The target was a bacterial DUF86 domain-containing protein.

Target sequence: MSPSNVEITKHIFDEIEFILKQTSGIDFLTFSKDGVLQRAVIRSFEIIGEASKKLSVEFKSKYQAIPWKEMAGFRDVLIHDYFGVDIEIVWDIAENQIPKIEPQIKQLIDAEEGRSGQQERINY

Starting nanobody, numbered sequentially along the chain: QVQLQESGGGLVQPGGSLRLSCAASGDVSGILMMGWYRQSPGKQRELVATILGDSITGHVYSVKGRFTISRENAKNAWYLQMNSLKPEDTGVYYCHALFDDGDDSWGQGTQVTVSS

Computed backbone of the complex, before any changes:
């Protein structure tokens, strides 16, 4: 059974929350020296990218303020075959862009779950 | 095929500003990411800023707060606004396009010289 758009978006949200938690309270120097943390954060970006590609065009059109196209490209931007992984860019996106996306994703999930609960009550 | 042309380089005093432009011609529909790279004398070319799609930007620490990458879709143009320039910012600046199929394109470069 394929997951719904809302279930996929919750998966994206979980990865966003992981990035925020793991980068909170540290600086780039600390991040740059922690190869395990780097790999974990990069993996979360990859998951966000792949999950974003699975969302329907109709669903994404309802929430146009969310940078879906850019999120779908996270893997390709951060892991370029010729240049490797640019840890400074990974850090800058995690520190400065992900916090802006997080509340938009949360609001989407809240709206979709309110609508789903409302529809279930109406049908019975 | 896509051709990239940089402009806006020049000689500037420390603390000054420049705005680099990268104009793309040809089929730009597949461009996933644009980047600005620089090559300082005697050093390897390094990424300084990137923009994914229309909106997600990243900057390396040495230019964070001083340089801003942006895109103007109507002109198929990308910009690097460089403020508070320092002598260590001297180098040849290249724009780079990465396509969704893994191909890429480079401009020929524009010289930026920060000197008293």
């Amino acid at each position: 059974m394929s997951p719904s758009n809302v279930e996929i978006t919750k998966h994206i949200f979980d990865e966003i929350e992981f990035i925020l938690k793991q980068t909170s309270g540290i600086d780039f120097l600390t991040f740059s020296k922690d190869g395990v943390l780097q790999r974990a954060v990069i993996r979360s970006f990859e998951i966000i990218g792949e999950a974003s590609k699975k969302l329907s065009v109709e669903f994404k059109s309802k929430y146009q303020a969310i940078p879906w196209k850019e999120m779908a490209g996270f893997r390709d931007v951060l892991i370029h075959d010729y240049f490797g992984v640019d840890i400074e860019i990974v850090w800058d996106i995690a520190e400065n862009q992900i916090p802006k996306i997080e509340p938009q994703i949360k609001q989407l999930i809240d709206a979709e779950e309110g609508r789903s609960g409302q529809q279930e009550r109406i049908n019975y | 095929q896509v051709q990239l042309q940089e402009s806006g380089g020049g000689l500037v005093q420390p603390g000054g500003s420049l705005r680099l432009s990268c104009a793309a011609s040809g089929d730009v529909s597949g461009i996933l990411m644009m980047g600005w790279y620089r090559q300082s004398p005697g050093k390897q070319r390094e990424l300084v800023a990137t923009i994914l799609g229309d909106s997600i930007t990243g900057h390396v620490y040495s230019v964070k707060g001083r340089f801003t990458i942006s895109r103007e879709n109507a002109k198929n143009a990308w910009y690097l606004q460089m403020n508070s320039l320092k002598p260590e910012d001297t180098g040849v600046y290249y724009c780079h396009a990465l396509f969704d199929d893994g191909d890429d394109s480079w401009g020929q470069g524009t010289q930026v010289t920060v000197s008293s």

All structures and binding outcomes below were computational predictions rather than measurements.

## Variant 1

Leu52→Phe/Ile56→Pro altered the binder's CDR2, where Leu52 packed against target Glu70, Phe74 and Val77, and Ile56 against target Pro67, Glu70, Phe74, Ile93 and Gln97. The prediction was reduced binding relative to the starting design, the initial baseline. No reliable pose emerged. Either added bulk or proline's backbone constraint could have disturbed the loop.

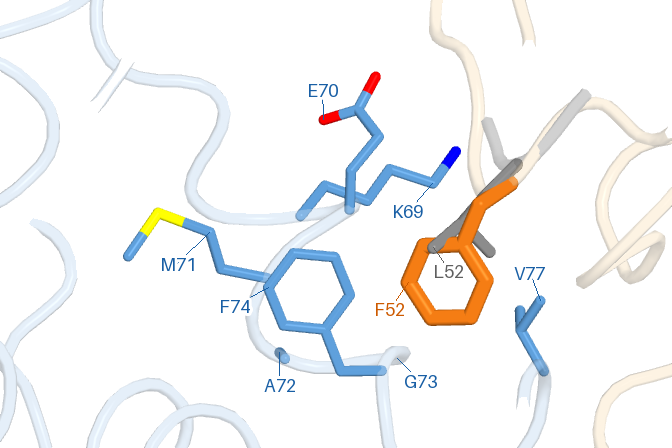
Leu52→Phe overlaid on the earlier pose near target Glu70, Phe74 and Val77, with the old side chain gray, the new one orange and target residues blue. Here and below, any dashes link polar atoms that lie close in one sampled model; some don't hold up in repeat predictions, and the text doesn't count them.

## Variant 2

Gly53→Arg added a long, positive side chain where CDR2 only grazed target Glu70. Relative to the baseline, it was expected to bind far worse. Its placement was uncertain, but crowding or repulsion from target Lys69 may have outweighed any attraction to Glu70.

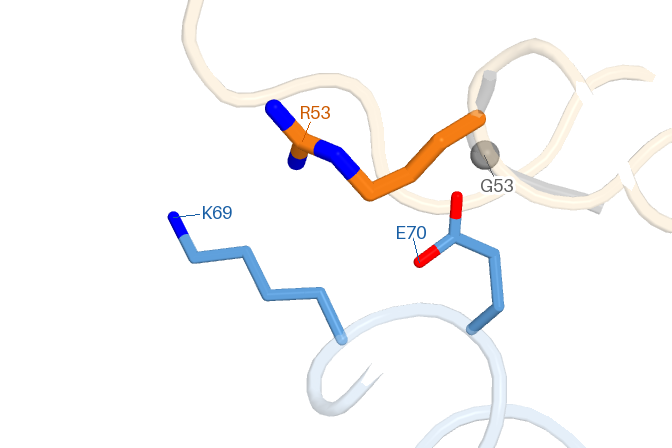
Gly53→Arg beside target Lys69 and Glu70.

## Variant 3

Leu52→Tyr/Ile56→Asn introduced polar groups at both aliphatic residues that packed on target Glu70 and Phe74. The pair was predicted to reduce affinity sharply compared with the baseline. The complex was not confidently modelled; poorer hydrophobic packing was a possible cause.

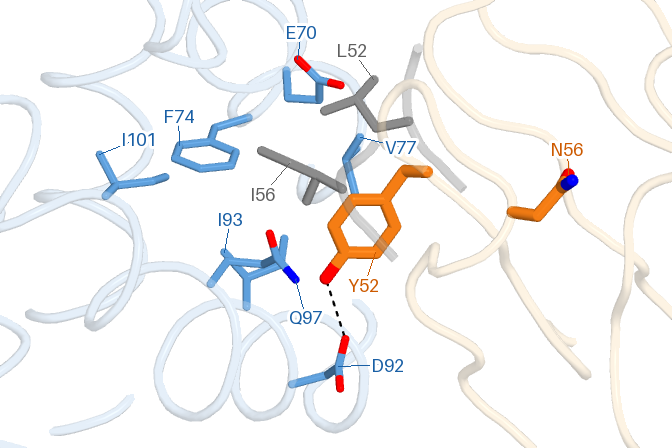
Leu52→Tyr/Ile56→Asn near target Glu70, Phe74, Val77 and Ile93.

## Variant 4

Leu52→Tyr alone replaced the leucine lying against target Glu70, Phe74 and Val77. Set against the baseline, it was a much weaker predicted binder, again without a dependable pose. Tyrosine was therefore sufficient for a large loss, perhaps because its rigid ring did not fit against the target helix.

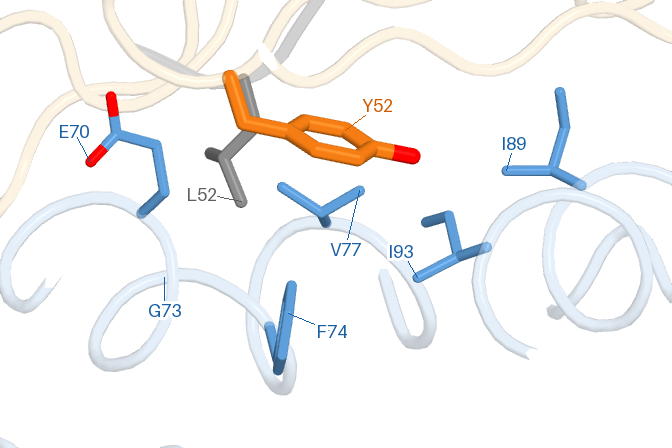
Leu52→Tyr near target Glu70, Gly73, Phe74 and Val77.

## Variant 5

Ser55→Gly removed a CDR2 side chain from a residue that hydrogen-bonded to target Glu70. Predicted binding deteriorated greatly versus the baseline. No convincing pose was obtained, and either the missing hydroxyl or a more flexible loop might have been responsible.

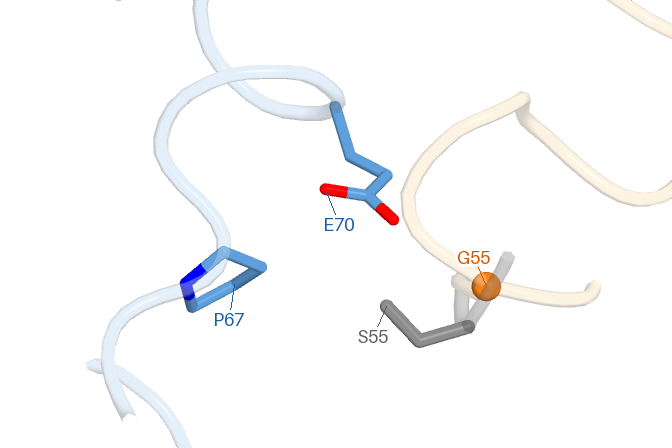
Ser55→Gly overlaid on the earlier pose near target Pro67 and Glu70.

## Variant 6

His59→Phe/His96→Ile replaced a CDR2 histidine whose backbone hydrogen-bonded to target Asp92 and a CDR3 histidine with no consistent target contact. The prediction was essentially unchanged binding, and the baseline was kept. Phe59 preserved the bond, as was reasonable for a main-chain interaction, and Ile96 remained unengaged. Binder Gly102 gained a backbone hydrogen bond to target His80, while binder Lys64 lost its salt bridge to target Glu95, changes that may have offset each other.

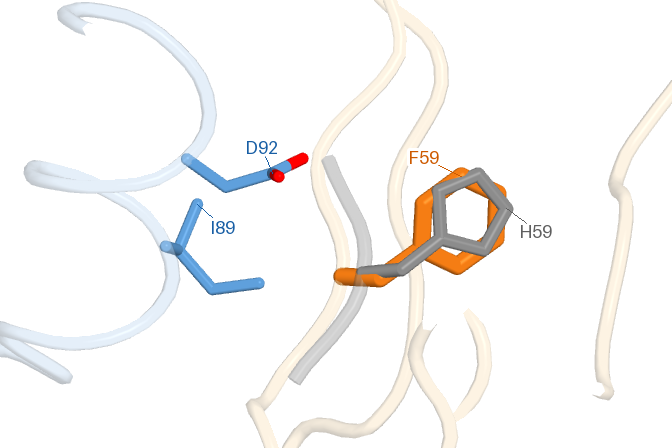
His59→Phe beside target Ile89 and Asp92.

## Variant 7

Ile56→Phe enlarged the residue packed among target Pro67, Glu70, Phe74, Ile93 and Gln97. Relative to the baseline, it was predicted to bind better, and it became the new baseline. The ring reached target Ile101 in place of Phe74, suggesting that it filled this largely hydrophobic pocket more fully. Binder Leu47 and Leu52 gained packing on target Asp86 and Gly73, respectively, although binder Thr57 lost its hydrogen bonding to target Gln97.

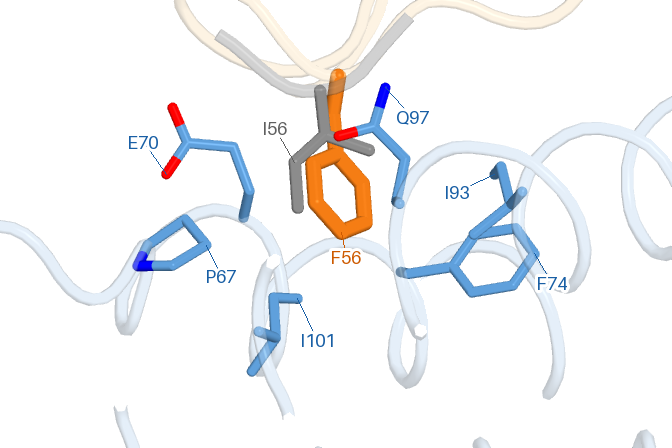
Ile56→Phe among target Pro67, Glu70, Phe74, Ile93, Gln97 and Ile101.

## Variant 8

Leu32→Phe/Phe56→Val enlarged a CDR1 residue resting on target Gly73 and Val77 and shrank the ring in the target's Pro67–Ile93 pocket. The combination was predicted to lower affinity far below the baseline. No pose was trustworthy. Valine may have underfilled the pocket, but its effect could not be separated from that of Phe32.

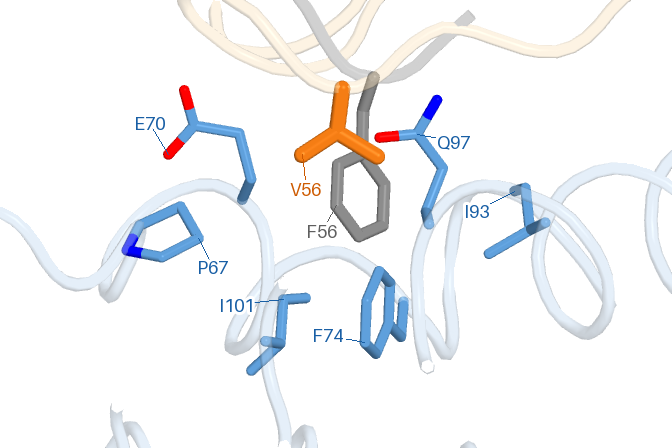
Phe56→Val near target Pro67, Ile93 and Ile101.

## Variant 9

Phe56→His/Asp104→Phe made the pocket ring polar and replaced a CDR3 aspartate that brushed target Phe83. This variant was a far weaker predicted binder than the baseline and could not be placed reliably. Histidine plausibly suited the nonpolar pocket poorly, although Phe104 may also have contributed.

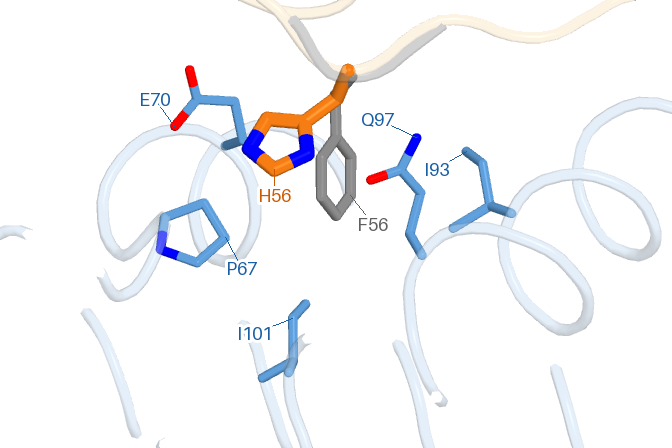
Phe56→His overlaid on the earlier pose near target Pro67, Ile93 and Ile101.

## Variant 10

Thr50→Val exchanged a hydroxyl for a methyl group at a CDR2 position in marginal contact with target Ile89. Predicted binding improved greatly over the baseline, and the mutation was carried forward. Val50 packed on Ile89, probably because it offered a fully nonpolar surface of nearly the same shape. Binder Phe56 shifted its packing from target Ile101 to Phe74. Binder Leu47 lost contact with target Asp86, and binder Asp54 lost its backbone hydrogen bond to target Glu70.

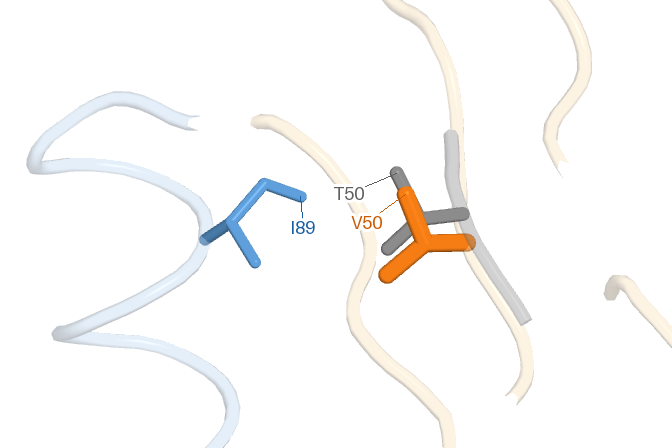
Thr50→Val beside target Ile89.

## Variant 11

Leu32→Phe/Ser55→Gly changed the leucine on target Gly73 and Val77 and the serine whose backbone now hydrogen-bonded to target Gln97. The prediction was much poorer binding than the baseline, with no credible pose. Gly55 had already been unfavorable alone, so the role of Phe32 remained unresolved.

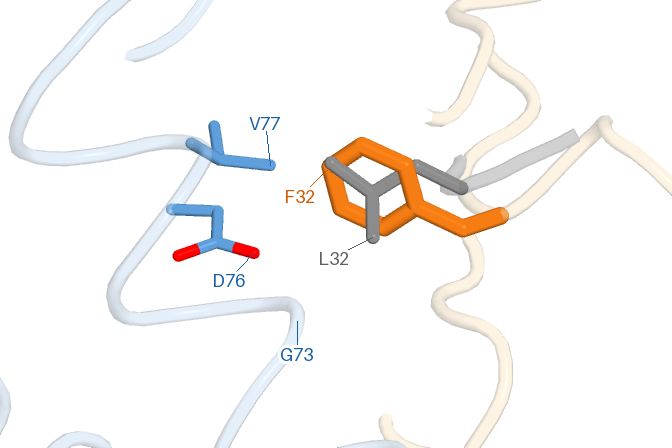
Leu32→Phe overlaid on the earlier pose near target Gly73, Asp76 and Val77.

## Variant 12

Gly53→Ile/Phe56→Ile added a branched side chain at the glycine skimming target Glu70 and restored the original pocket residue. Relative to the baseline, the pair was predicted to bind worse. Ile53 packed on target Lys69 and Glu70, but Ile56 lacked the ring's contact with target Phe74, and binder Asp54 regained its backbone bond to Glu70 at the price of bringing like charges together. Reversing the earlier favorable mutation likely explained part of the loss.

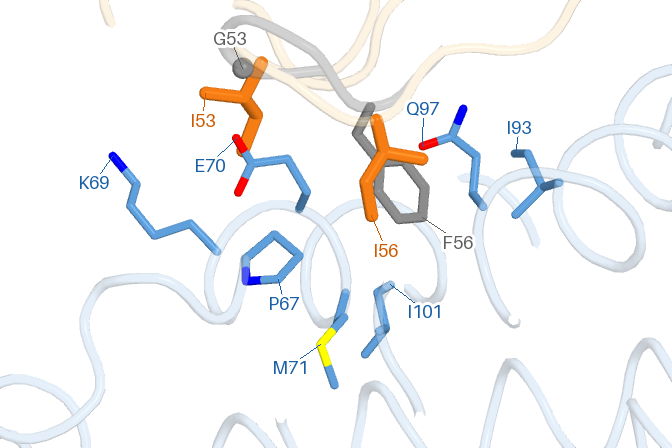
Gly53→Ile/Phe56→Ile near target Pro67, Lys69, Glu70 and Ile93.

## Variant 13

Phe56→Tyr added a hydroxyl to the ring contacting target Pro67, Glu70, Phe74, Ile93 and Gln97. It was predicted to reduce affinity substantially compared with the baseline. Tyr56 reached target Ile101 but lost Phe74 and Ile93, suggesting that the polar tip kept the ring from settling against these hydrophobic residues.

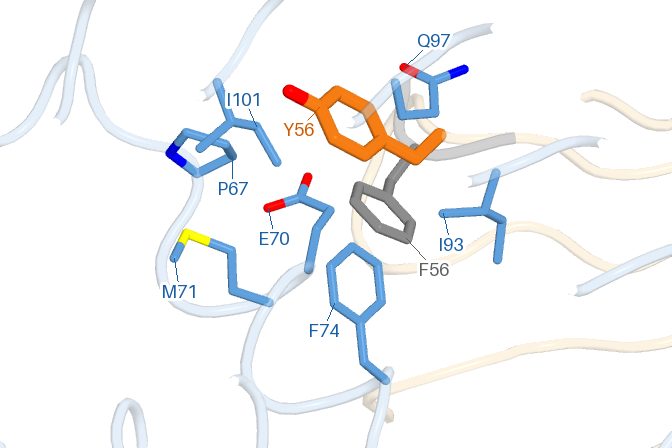
Phe56→Tyr among target Pro67, Phe74, Ile93 and Ile101.

## Variant 14

Gly58→His placed a ring where CDR2 lightly touched target Ile89, Asp92 and Ile93. Set against the baseline, it was a much weaker predicted binder. His58 packed on target Glu88, Ile89 and Asp92 and hydrogen-bonded to Asp92, but the pose shifted. Binder Leu47, His59 and Val60 lost their respective contacts with target Ile89, Asp92 and Glu88, implying that the ring was accommodated only by displacing its neighbors.

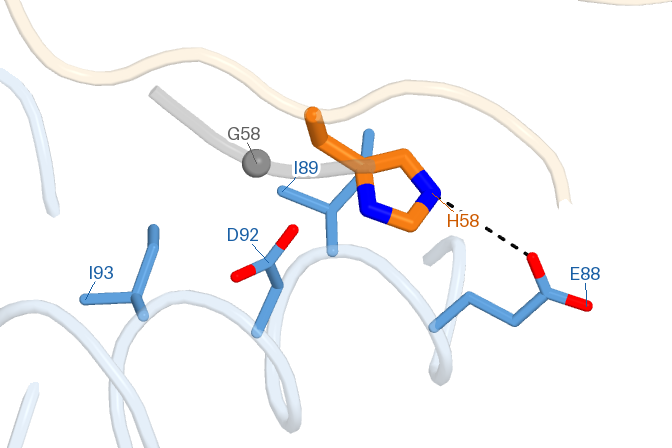
Gly58→His beside target Glu88, Ile89, Asp92 and Ile93.

## Variant 15

Gly58→Glu/His59→Asn changed the same glycine and the adjacent histidine, whose backbone bonded to target Asp92. Predicted binding fell far below the baseline, and the pose was indeterminate. Glutamate may have added repulsion from Asp92 to crowding, although Asn59 was not tested separately.

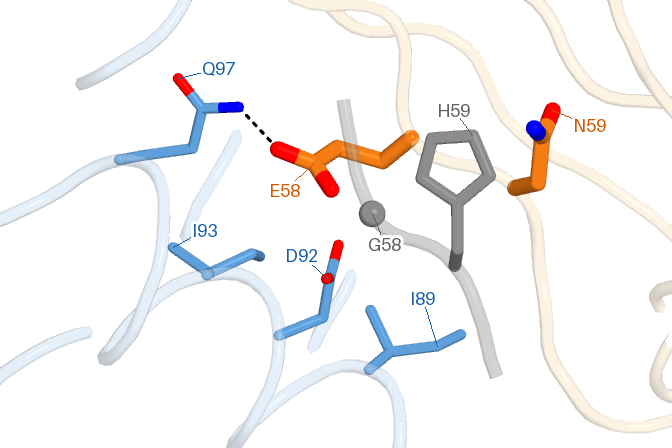
Gly58→Glu/His59→Asn near target Ile89, Asp92 and Ile93.

## Variant 16

Gly58→Met put a flexible, nonpolar side chain at the glycine facing target Ile89, Asp92 and Ile93. The prediction was a large loss of binding against the baseline. Met58 packed on those residues, and other CDR2 contacts formed, but binder Phe56 lost target Ile93 and binder Leu32 lost target Val77. Since ring, acidic and nonpolar replacements all fared poorly, position 58 probably had little room for a side chain.

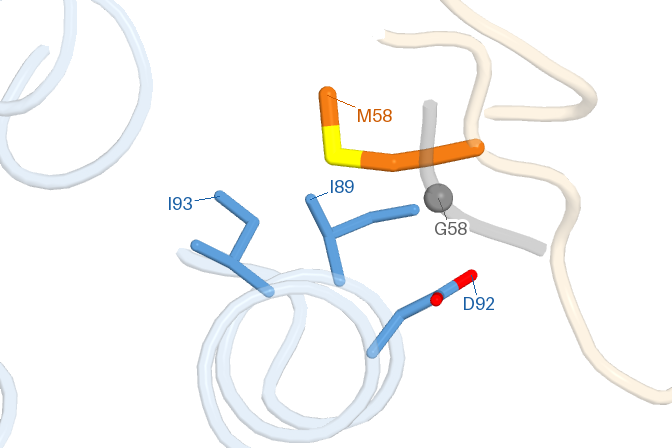
Gly58→Met beside target Ile89, Asp92 and Ile93.

## Variant 17

Ser55→Asn/Phe56→Ser replaced the serine bonded through its backbone to target Gln97 and the neighboring pocket ring. Relative to the baseline, this variant was expected to bind far worse. It had no well-defined pose. A small, polar serine would likely have left the pocket unfilled, while the effect of Asn55 was unknown.

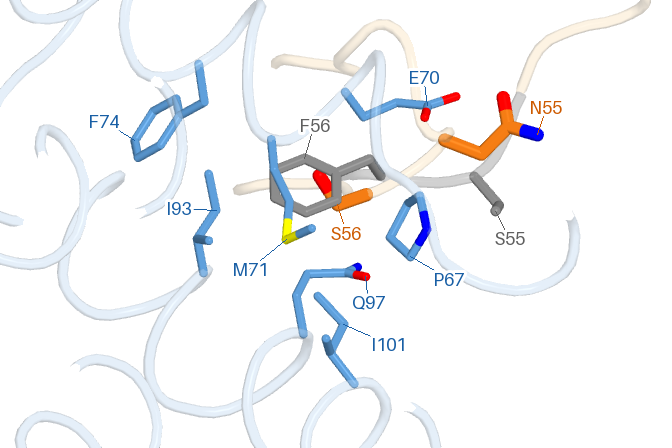
Ser55→Asn/Phe56→Ser overlaid on the earlier pose near target Pro67, Phe74, Ile93 and Gln97.

## Variant 18

Leu52→Met/Phe56→Thr altered the leucine on target Glu70, Gly73 and Phe74 together with the pocket ring. The pair was predicted to weaken affinity severely compared with the baseline. No reliable complex resulted. Loss of aromatic packing was a plausible cause, but Met52 could not be judged independently.

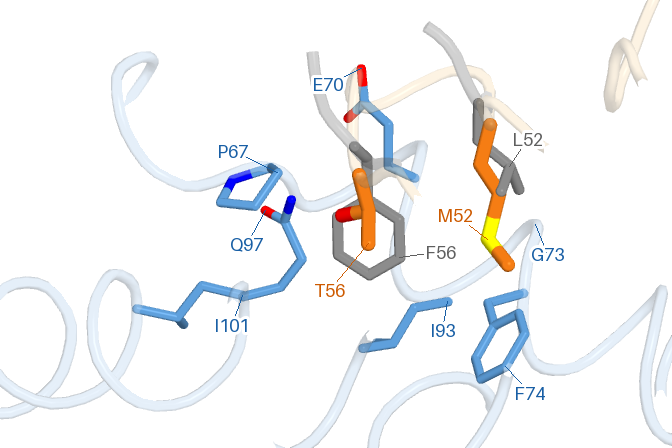
Leu52→Met/Phe56→Thr overlaid on the earlier pose near target Glu70, Gly73, Phe74 and Ile93.

## Variant 19

Leu32→Lys/Thr57→His replaced the CDR1 leucine on target Gly73 and Val77 and a CDR2 threonine only loosely touching target Asp92, Ile93 and Gln97. This variant was a stronger predicted binder than the baseline and replaced it. Lys32 packed on Gly73 and formed a salt bridge with target Asp76, while His57 restored side-chain and backbone hydrogen bonding to Gln97. Binder Met33 and Leu47 also gained packing on target Val85, and binder Tyr37 on target Phe83. Both new residues found complementary polar partners, so either or both may have produced the gain.

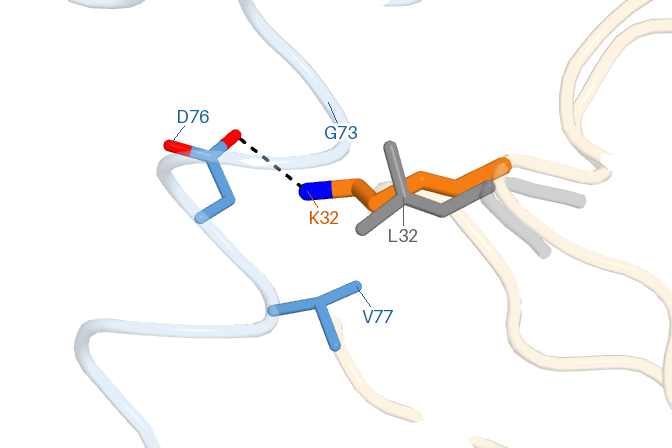
Leu32→Lys near target Gly73, Asp76 and Val77.

## Final design and target preferences

The best design carried Leu32→Lys/Thr50→Val/Ile56→Phe/Thr57→His. It had a confidently modelled interface and was predicted to bind far better than the starting nanobody.

Final sequence: QVQLQESGGGLVQPGGSLRLSCAASGDVSGIKMMGWYRQSPGKQRELVAVILGDSFHGHVYSVKGRFTISRENAKNAWYLQMNSLKPEDTGVYYCHALFDDGDDSWGQGTQVTVSS

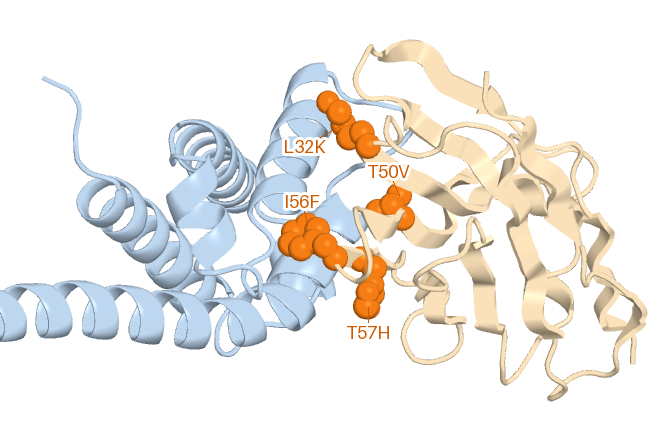
The final complex, with the target pale blue, the binder pale orange and side chains that differ from the start as orange spheres.

The predictions favored an interface centered on a closely fitted, hydrophobic CDR2: phenylalanine at binder position 56 among target Pro67, Met71, Phe74, Ile93 and Ile101, valine at 50 against target Ile89, and leucine at 52 against target Gly73 and Phe74. Around this core they favored, as a pair, lysine at 32 for target Asp76 and histidine at 57 for target Gln97.

Supporting contacts came from the binder's framework, with Leu47 on target Val85 and Ile89, Tyr61 on target Phe28 and Glu88, and Lys64 paired with target Glu95. Binder Tyr37 and CDR3 packed on target Phe83. Position 59 bonded through its backbone and appeared to tolerate phenylalanine.

The predictions disfavored tyrosine at binder positions 52 and 56, glycine at 55, and every tested replacement of Gly53 or Gly58. Small or polar residues at 56 also fared poorly, though mostly alongside other mutations. Overall, they favored keeping the glycines and the nonpolar core intact, and avoiding added side chains that gain contacts by displacing existing ones.